The binder, an antibody Fv, covered a patch of cysteine-rich loops and short helices on the delta subunit of a bacterial 2-oxoglutarate ferredoxin oxidoreductase. This surface mixed exposed backbone with polar and nonpolar side chains. All structures and binding effects described here were computed, and none was measured.

Target sequence: MAKARGRIEVDIDRCKGCGICLNACPLDLLEMDPDTINVKGYQPMRIHSPEKCIGCTNCALMCPDVVITVERL

Starting design: VH: QVQLVQSGAEVKKPGASVKVSCKAFGYTYNNHLMHWVRQAPGQGLEWVGWIYPGRGNTNYAQKFQGRVTMTRDTSISTAYMELSRLRSDDTAVYYCARGRRGSSRLYIWGQGTMVTVSS VL: DIQMTQSPSSVSASVGDRVTIACRASESEYLFVNWYQQRPGKAPQLLIYANDYLESGVPSRFSGSGSGTDFTLTINSLQPEDFATYYCQQYRYPPYTFGGGTKLEIK

Here is the predicted structure of the unmutated complex.
């Protein structure tokens, strides 16, 4: 099992579901969450394979609403 | 199958504008960045910018800021790049290119549009 | 802006040779590099993404390696169709700059 080198956190209630961050991940780890509608009616982003995250911050840099936090592990 | 088809070659005079189109087939257009890359004859590749069709926001290389405008029409899955105040050194093949969802790697390219700027 | 310095600018080689092309970046943290092949008169084609991942459909004689500021593309057992120009590109953050290219010619 690969060990994650990073972890992301999404501010679910501030995410507007625009999907731009999906274009930033070099390892294709992000998706629009099929199971969640936030309190404002948007489908937020989630990471589907968090164990593969390398902590590069590309997703956070791309987000126009600044709702993604990246931690290096 | 994903495919990008660009408009035909253009010949322009200095000072004019050109608008190149790029029509996308076979994917959800709004969810992928559309990049524009140019290549002057005999030269290397130069990144111009991208547009995100789902939101309409853009990012331009500093060199083109103020002269380039990228737009889209989501109803026909078409991106546009307009370059104004053309100079002879804008002569190049202009490519649109799409990354795979989740990265900026450019795996699908249009066929290129030659723009020639001459007196 | 991240500058990508590619070397050599051209290389002559024979079918069957092993060729290595280098790309150096001006910044090192979390840099990811793509490699493209461009045949004359054609659009570029992606070979390698994220430093060392082989794009689907690309022959296994192509490989990528590197980290930090130094990245390489290696072609093992060169084939006639491999004579083309090769470009690296960083995709850490915009502008997504390309290297200057390496023209691979038949000796």
């Amino acid at each position: 099992m690969a060990k994650a080198r990073g972890r992301i956190e999404v501010d679910i209630d501030r995410c507007k579901g625009c999907g731009i961050c999906l274009n930033a991940c070099p390892l294709d780890l992000l998706e629009m969450d099929p199971d969640t509608i936030n309190v404002k009616g948007y489908q937020p982003m989630r990471i589907h394979s968090p164990e593969k995250c390398i902590g590069c911050t590309n997703c956070a840099l791309m987000c126009p609403d600044v709702v993604i936090t990246v931690e290096r592990l | 199958q994903v495919q990008l088809v660009q408009s035909g070659a253009e010949v322009k005079k200095p000072g004019a504008s050109v608008k190149v189109s790029c029509k996308a087939f076979g994917y959800t257009y709004n969810n992928h960045l559309m990049h524009w890359v140019r290549q002057a004859p005999g030269q290397g590749l130069e990144w111009v910018g991208w547009i995100y069709p789902g939101r309409g926001n853009t990012n331009y290389a500093q060199k083109f800021q103020g002269r380039v405008t990228m737009t889209r029409d989501t109803s026909i899955s078409t991106a546009y790049m307009e370059l104004s105040r053309l100079r002879s050194d804008d002569t190049a093949v202009y490519y649109c290119a799409r990354g795979r969802r989740g990265s900026s790697r450019l795996y699908i390219w249009g066929q290129g549009t030659m723009v020639t700027v001459s007196s | 802006d991240i500058q990508m310095t590619q070397s050599p600018s051209s290389v002559s080689a024979s079918v069957g040779d092993r060729v290595t092309i280098a790309c150096r970046a001006s910044e090192s943290e979390y840099l990811f590099v793509n490699w493209y092949q461009q045949r004359p008169g054609k659009a570029p084609q992606l070979l390698i993404y994220a430093n060392d991942y082989l794009e689907s459909g690309v022959p296994s004689r192509f490989s990528g390696s590197g980290s930090g500021t130094d990245f390489t593309l290696t072609i093992n057992s060169l084939q006639p169709e491999d004579f083309a120009t090769y470009y690296c590109q960083q995709y850490r953050y915009p502008p997504y700059t390309f290297g200057g290219g390496t023209k691979l010619e038949i000796k």

Numbering is sequential along each chain rather than by an antibody scheme. Binder residues are marked VH or VL, and unmarked ones belong to the target. Each edit was made on the best design so far, called the baseline.

## Round 1: VH position 52

VH Y52, in CDR-H2, lay against C18, G19 and I20 and hydrogen-bonded to the backbone of C18 and I20. The edit evaluated was Y to F at position 52, and the resulting binder was predicted to be about as tight as the baseline.

Phenylalanine still touched C18 and I20 but lost the hydrogen bonds, while VL F32 left C56. The hydroxyl apparently added little net benefit. The edit was not kept.

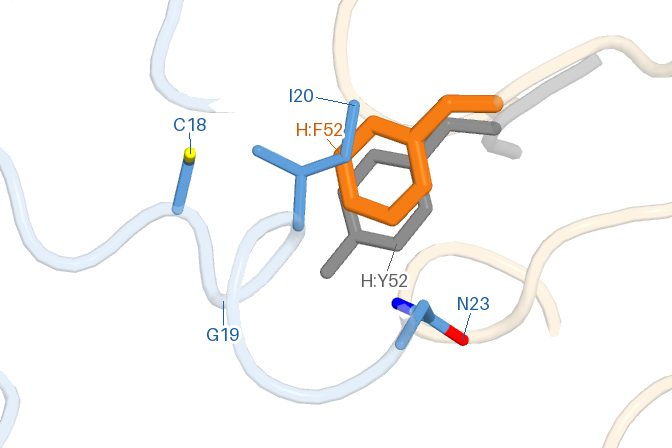
VH Y to F at position 52, with the old side chain gray, the new one orange, and target C18, G19, I20 and N23 blue. Only one of the repeated predictions is pictured each time, with dashes for its possible hydrogen bonds; some don't hold up in repeat predictions, and the text doesn't count them.

## Round 2: VL position 91

Y to S at position 91 removed a CDR-L3 ring that rested on P26. The edit appeared inconsequential for predicted binding and was dropped.

Serine only grazed N58, and the salt bridge from VH R105 to D28 disappeared. Neither that bridge nor the ring seemed essential here.

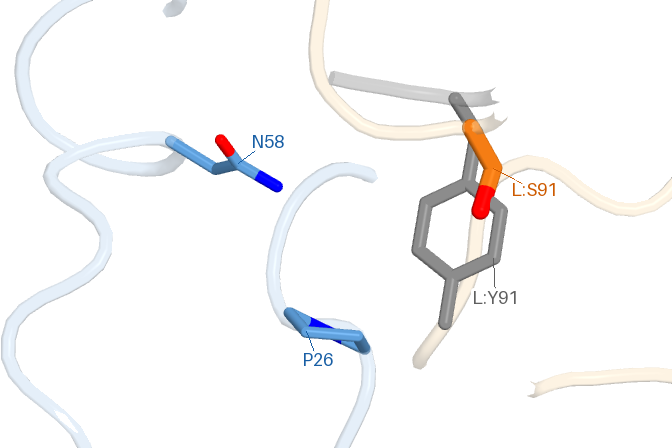
VL Y to S at position 91, beside target P26 and N58.

## Round 3: VH position 32

VH H32, in CDR-H1, made only glancing contact with N23. Under H to L at position 32, predicted affinity held steady.

Leucine was equally peripheral, which probably explained the indifference, although VH S103 gained contact with N23. The baseline stood.

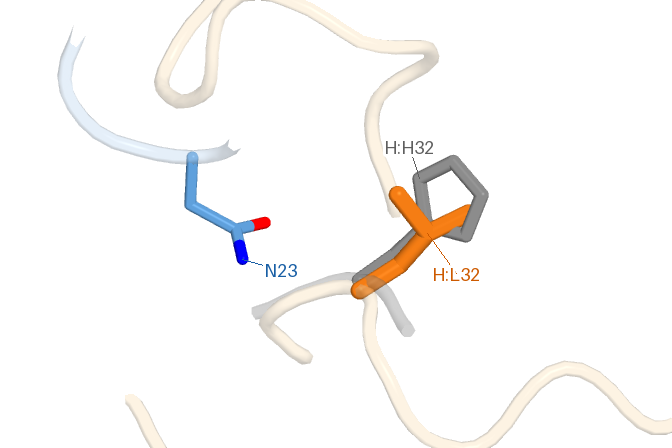
VH H to L at position 32, near target N23.

## Round 4: VH position 57

VH N57, in CDR-H2, just reached I20. Once N to D at position 57 was introduced, the modelled interaction persisted essentially unaltered.

Aspartate brushed I20 and P64, probably leaving its charge exposed to water at little cost. Asparagine was retained.

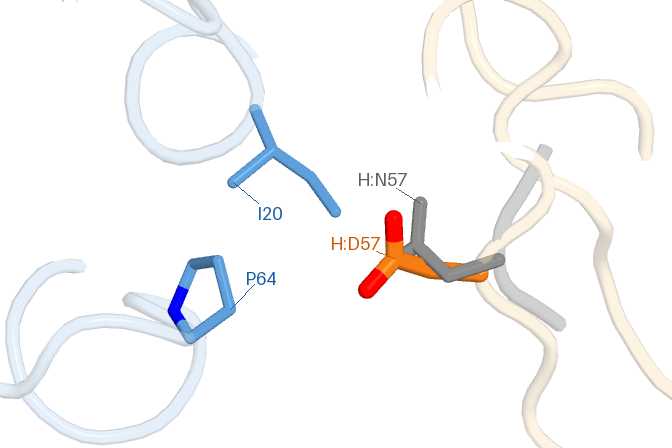
VH N to D at position 57, near target I20 and P64.

## Round 5: VL position 32

VL F32, in CDR-L1, covered a nonpolar patch formed by P26, I54 and C56. The edit tested was F to L at position 32, and it gave a binder computed to be about as tight as the baseline.

Leucine held P26 and C56 but lost I54. New contacts may have compensated: a backbone hydrogen bond from VL Y91 to N58, and VL Y93 against L61. The edit was not adopted.

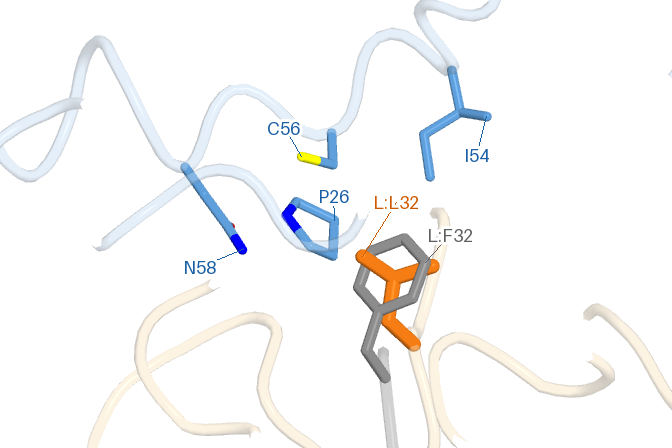
VL F to L at position 32, with target P26, I54, C56 and N58.

## Round 6: VH position 33

VH L33, in CDR-H1, leaned on N23 and hydrogen-bonded to it through its own backbone. L to H at position 33 appeared beneficial to predicted binding and entered the baseline.

Histidine touched G19 and N23 and hydrogen-bonded to the G19 backbone, suggesting that a polar ring suited this site. Elsewhere, VH R55 met G17, VH N57 bonded to the C18 backbone, and the VH R100 backbone bonded to D28. The VH R105 bridge to D28 and the VL R92 bond to T57 were lost.

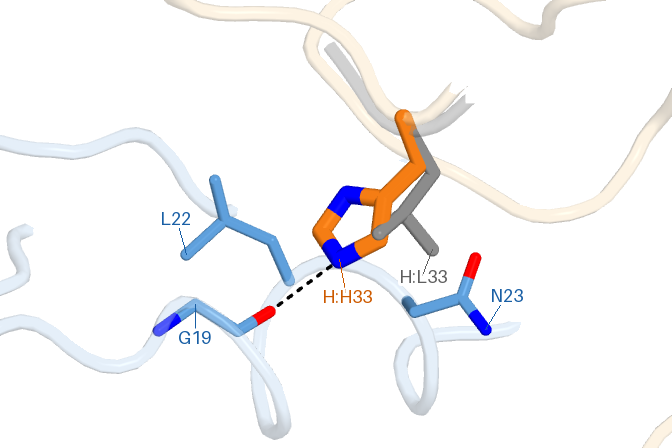
VH L to H at position 33, with the old binder laid onto the new pose beside target G19, L22 and N23.

## Round 7: VL position 91

In the new baseline, VL Y91 hydrogen-bonded to N23. Under Y to H at position 91, predicted affinity went up, and the edit was carried forward.

Histidine bonded to the N23 backbone while resting on P26, and VH R105 regained its bridge to D28. The compact ring probably combined polar and nonpolar contact in a way that serine had not, though serine was tried on an earlier baseline.

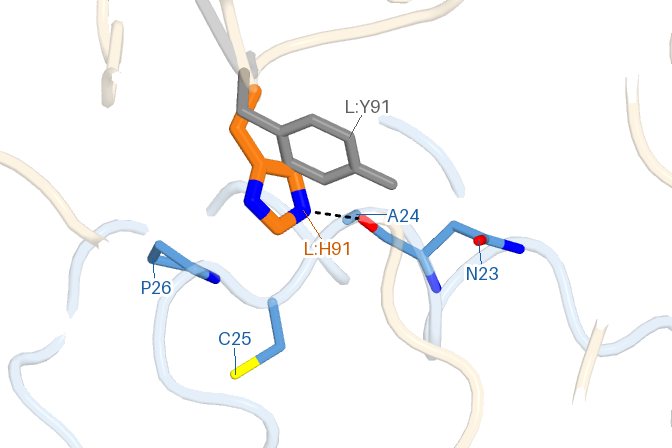
VL Y to H at position 91, with target N23, A24, C25 and P26.

## Round 8: VL position 49

The framework residue VL Y49 lightly touched P26 and L27. Once Y to L at position 49 was introduced, the modelled interaction weakened sharply, and the edit was rejected.

Leucine settled against L27, and hydrogen bonds formed from VL R92 to N58 and from VL Y96 to N23. However, VH H33 lost a bond it had by then made to N23. These contacts did not readily explain so large a drop; perhaps tyrosine supported the neighbouring loops.

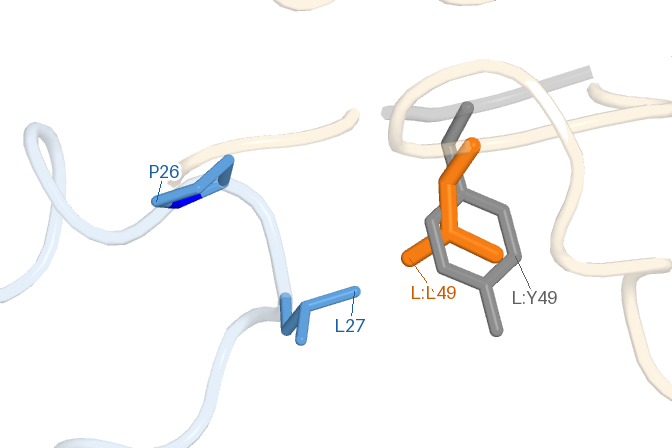
VL Y to L at position 49, beside target P26 and L27.

## Round 9: VL position 32

VL F32 still covered P26, I54 and C56. F to L at position 32 was evaluated on the current baseline, and the result was a looser predicted binder, so phenylalanine stayed.

Leucine reached the same residues, and new backbone hydrogen bonds formed to N23 and N58. Yet VH H33 lost its bond to N23, VH R55 left Y42, and VL A50 left P26. An edit tolerated in round 5 now seemed to disturb the wider fit.

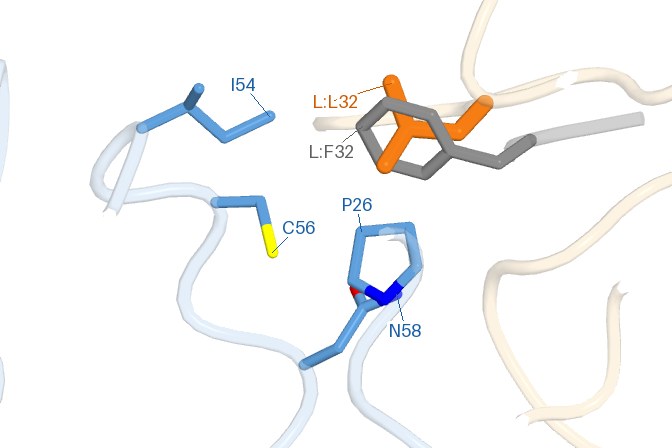
VL F to L at position 32, facing target P26, I54, C56 and N58.

## Round 10: VH position 104

VH S104, in CDR-H3, hydrogen-bonded to the N23 backbone. S to T at position 104 appeared to make no real difference to computed binding.

Threonine lost the bond and only skimmed N23, so that bond was probably dispensable. The baseline was unchanged.

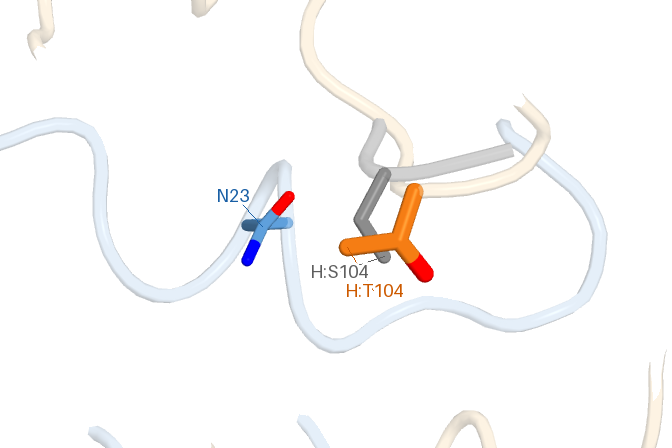
VH S to T at position 104, next to target N23.

## Round 11: VH position 55

VH R55, in CDR-H2, bonded to the K16 backbone and lay against Y42. Under R to F at position 55, predicted affinity stayed level.

Phenylalanine instead lay along K16, G17 and C18, apparently trading the old contacts for packing of similar worth. Arginine remained.

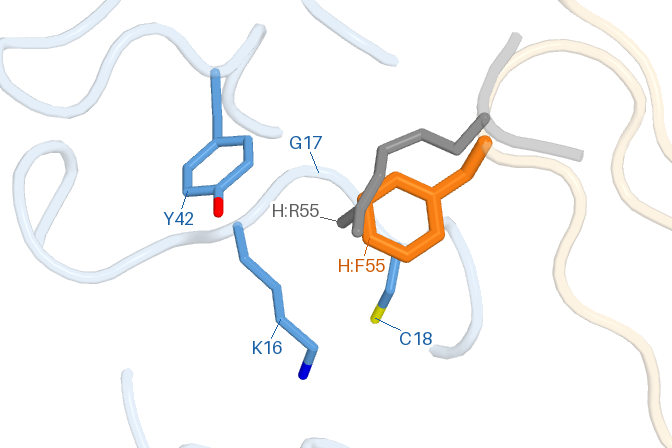
VH R to F at position 55, with target K16, G17, C18 and Y42.

## Round 12: VH position 33

VH H33 touched G19, L22 and N23, hydrogen-bonding to N23 and the G19 backbone. Once H to D at position 33 was introduced, the predicted interaction weakened, and the edit was discarded.

Aspartate found no stable contact, probably because it was shorter, charged and unable to donate a hydrogen bond. VH W50 left I20 and VH N57 lost its bond to C18, although VH Y52 met I20 and VL Y96 bonded to N23.

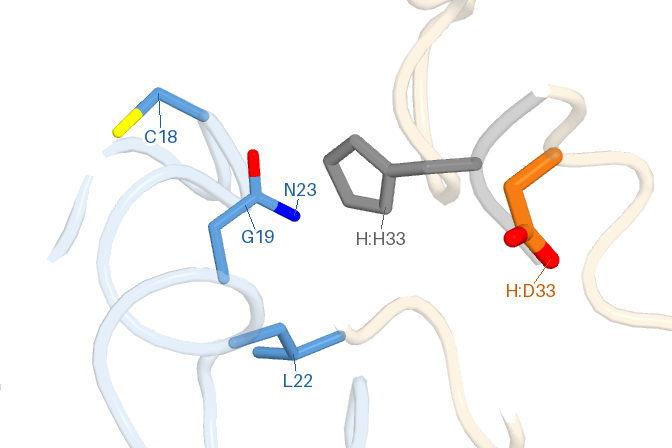
VH H to D at position 33, with target C18, G19, L22 and N23.

## Round 13: VH position 52

VH Y52 now rested on C18 and M32, with no hydrogen bond to the target. The edit evaluated was Y to F at position 52, and the resulting binder was predicted to be tighter, becoming the baseline.

Phenylalanine kept those contacts and added G19. VH N31 reached M32 and VH R101 settled against D28, while VH S103 and VH R105 lost their polar links to D28. Unlike in round 1, the hydroxyl had no target partner, so removing it probably improved the fit at little cost.

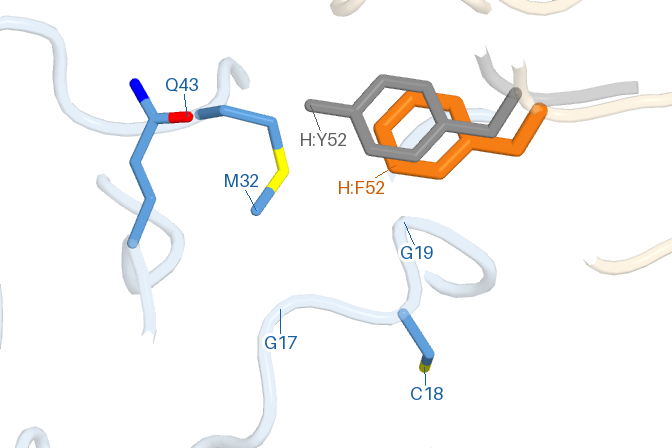
VH Y to F at position 52, with target G17, C18, G19, M32 and Q43.

## Round 14: VH position 104

VH S104 hydrogen-bonded to N23 in this baseline. S to T at position 104 appeared neutral for predicted binding and was set aside.

Threonine kept that bond and added one to the N23 backbone. As in round 10, bonding from this position seemed to matter little.

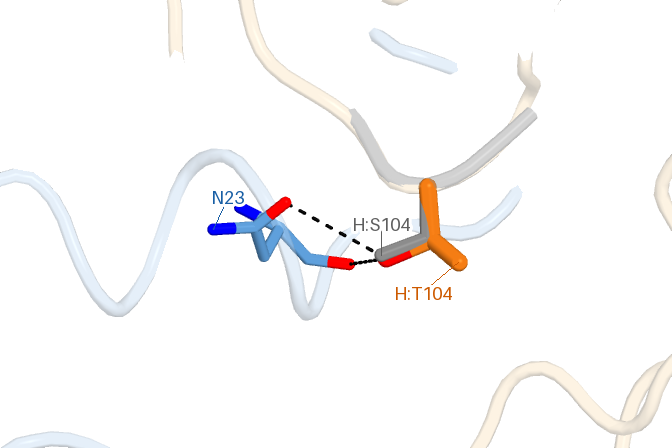
VH S to T at position 104, beside target N23.

## Round 15: VL position 30

VL Y30, in CDR-L1, sat against L61. Under Y to F at position 30, computed affinity held steady.

Phenylalanine made the same contact, suggesting that the hydroxyl was unnecessary. Tyrosine stayed in the baseline.

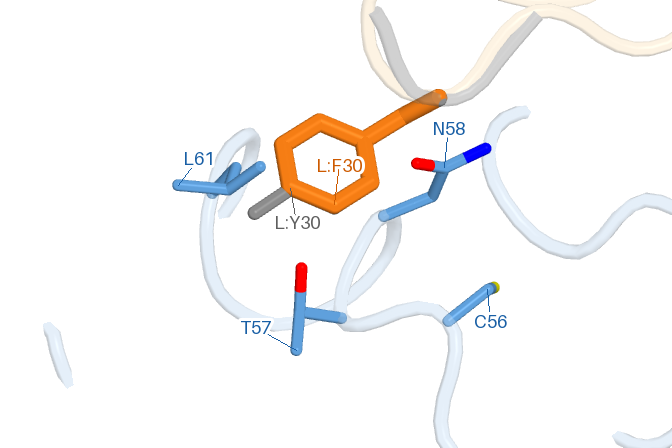
VL Y to F at position 30, with target C56, T57, N58 and L61.

## Round 16: VL position 32

VL F32 continued to span P26, I54 and C56. Once F to V at position 32 was introduced, the modelled interaction weakened greatly, and the edit was rejected.

Valine reached only P26 and was probably too short to cover the patch. VH N31 and VH F52 also left M32, and VH R100 lost its bond to D28. New contacts with N23, L27 and R72 evidently did not compensate.

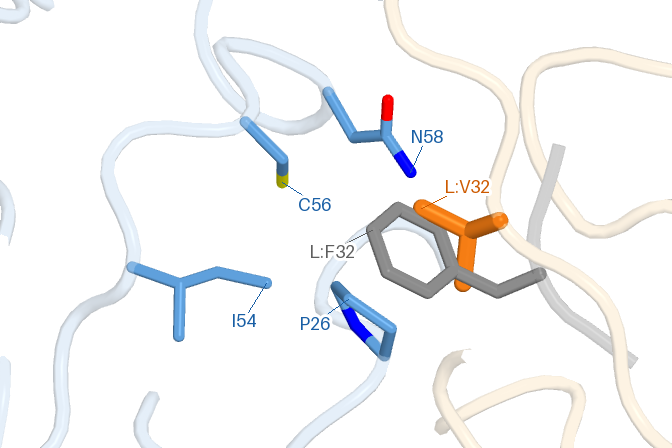
VL F to V at position 32, with target P26, I54, C56 and N58.

## Round 17: VH position 33

VH H33 lay against G19 and N23 and hydrogen-bonded to both. The edit tested was H to L at position 33, restoring the starting residue, and it gave a binder predicted to be looser than the baseline.

Leucine merely touched N23. VH S104 and VL Y96 gained bonds to N23 and VH R105 bridged to D28, but these apparently could not replace the histidine's bonds. Histidine was kept.

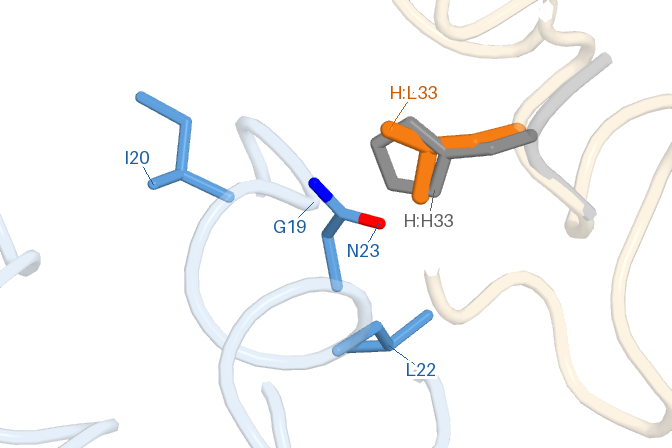
VH H to L at position 33, with target G19, I20, L22 and N23.

## The final design and what the target wanted

The best design came from round 13 and carried L to H at VH position 33, Y to F at VH position 52, and Y to H at VL position 91. It was predicted to bind far better than the start, with moderate confidence in the modelled interface.

Final design: VH: QVQLVQSGAEVKKPGASVKVSCKAFGYTYNNHHMHWVRQAPGQGLEWVGWIFPGRGNTNYAQKFQGRVTMTRDTSISTAYMELSRLRSDDTAVYYCARGRRGSSRLYIWGQGTMVTVSS VL: DIQMTQSPSSVSASVGDRVTIACRASESEYLFVNWYQQRPGKAPQLLIYANDYLESGVPSRFSGSGSGTDFTLTINSLQPEDFATYYCQQHRYPPYTFGGGTKLEIK

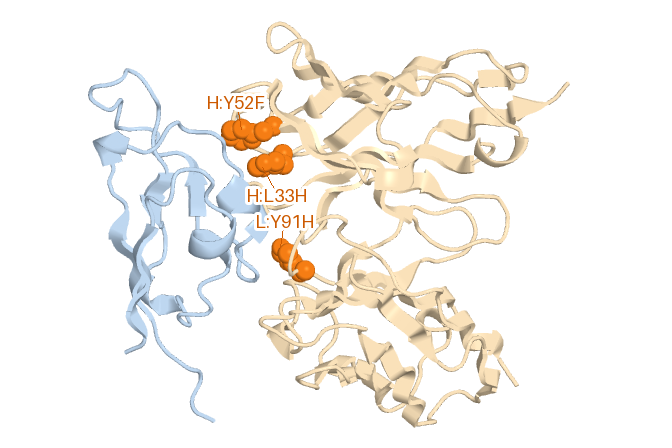
The final complex, with the target pale blue, the binder pale orange, and side chains that differ from the start as orange spheres.

The predictions favored compact, hydrogen-bonding rings around N23: histidine at VH position 33, also reaching the G19 backbone, and at VL position 91, also resting on P26. With those in place, they favored phenylalanine at VH position 52 against C18, G19 and M32, and at VL position 32 across P26, I54 and C56. VH positions 32, 55, 57 and 104 and VL position 30 tolerated the replacements tried.

The predictions argued against aspartate or leucine at VH position 33, against smaller side chains at VL position 32 once the histidines were present, and against leucine in place of VL Y49, however slight that tyrosine's direct contact looked.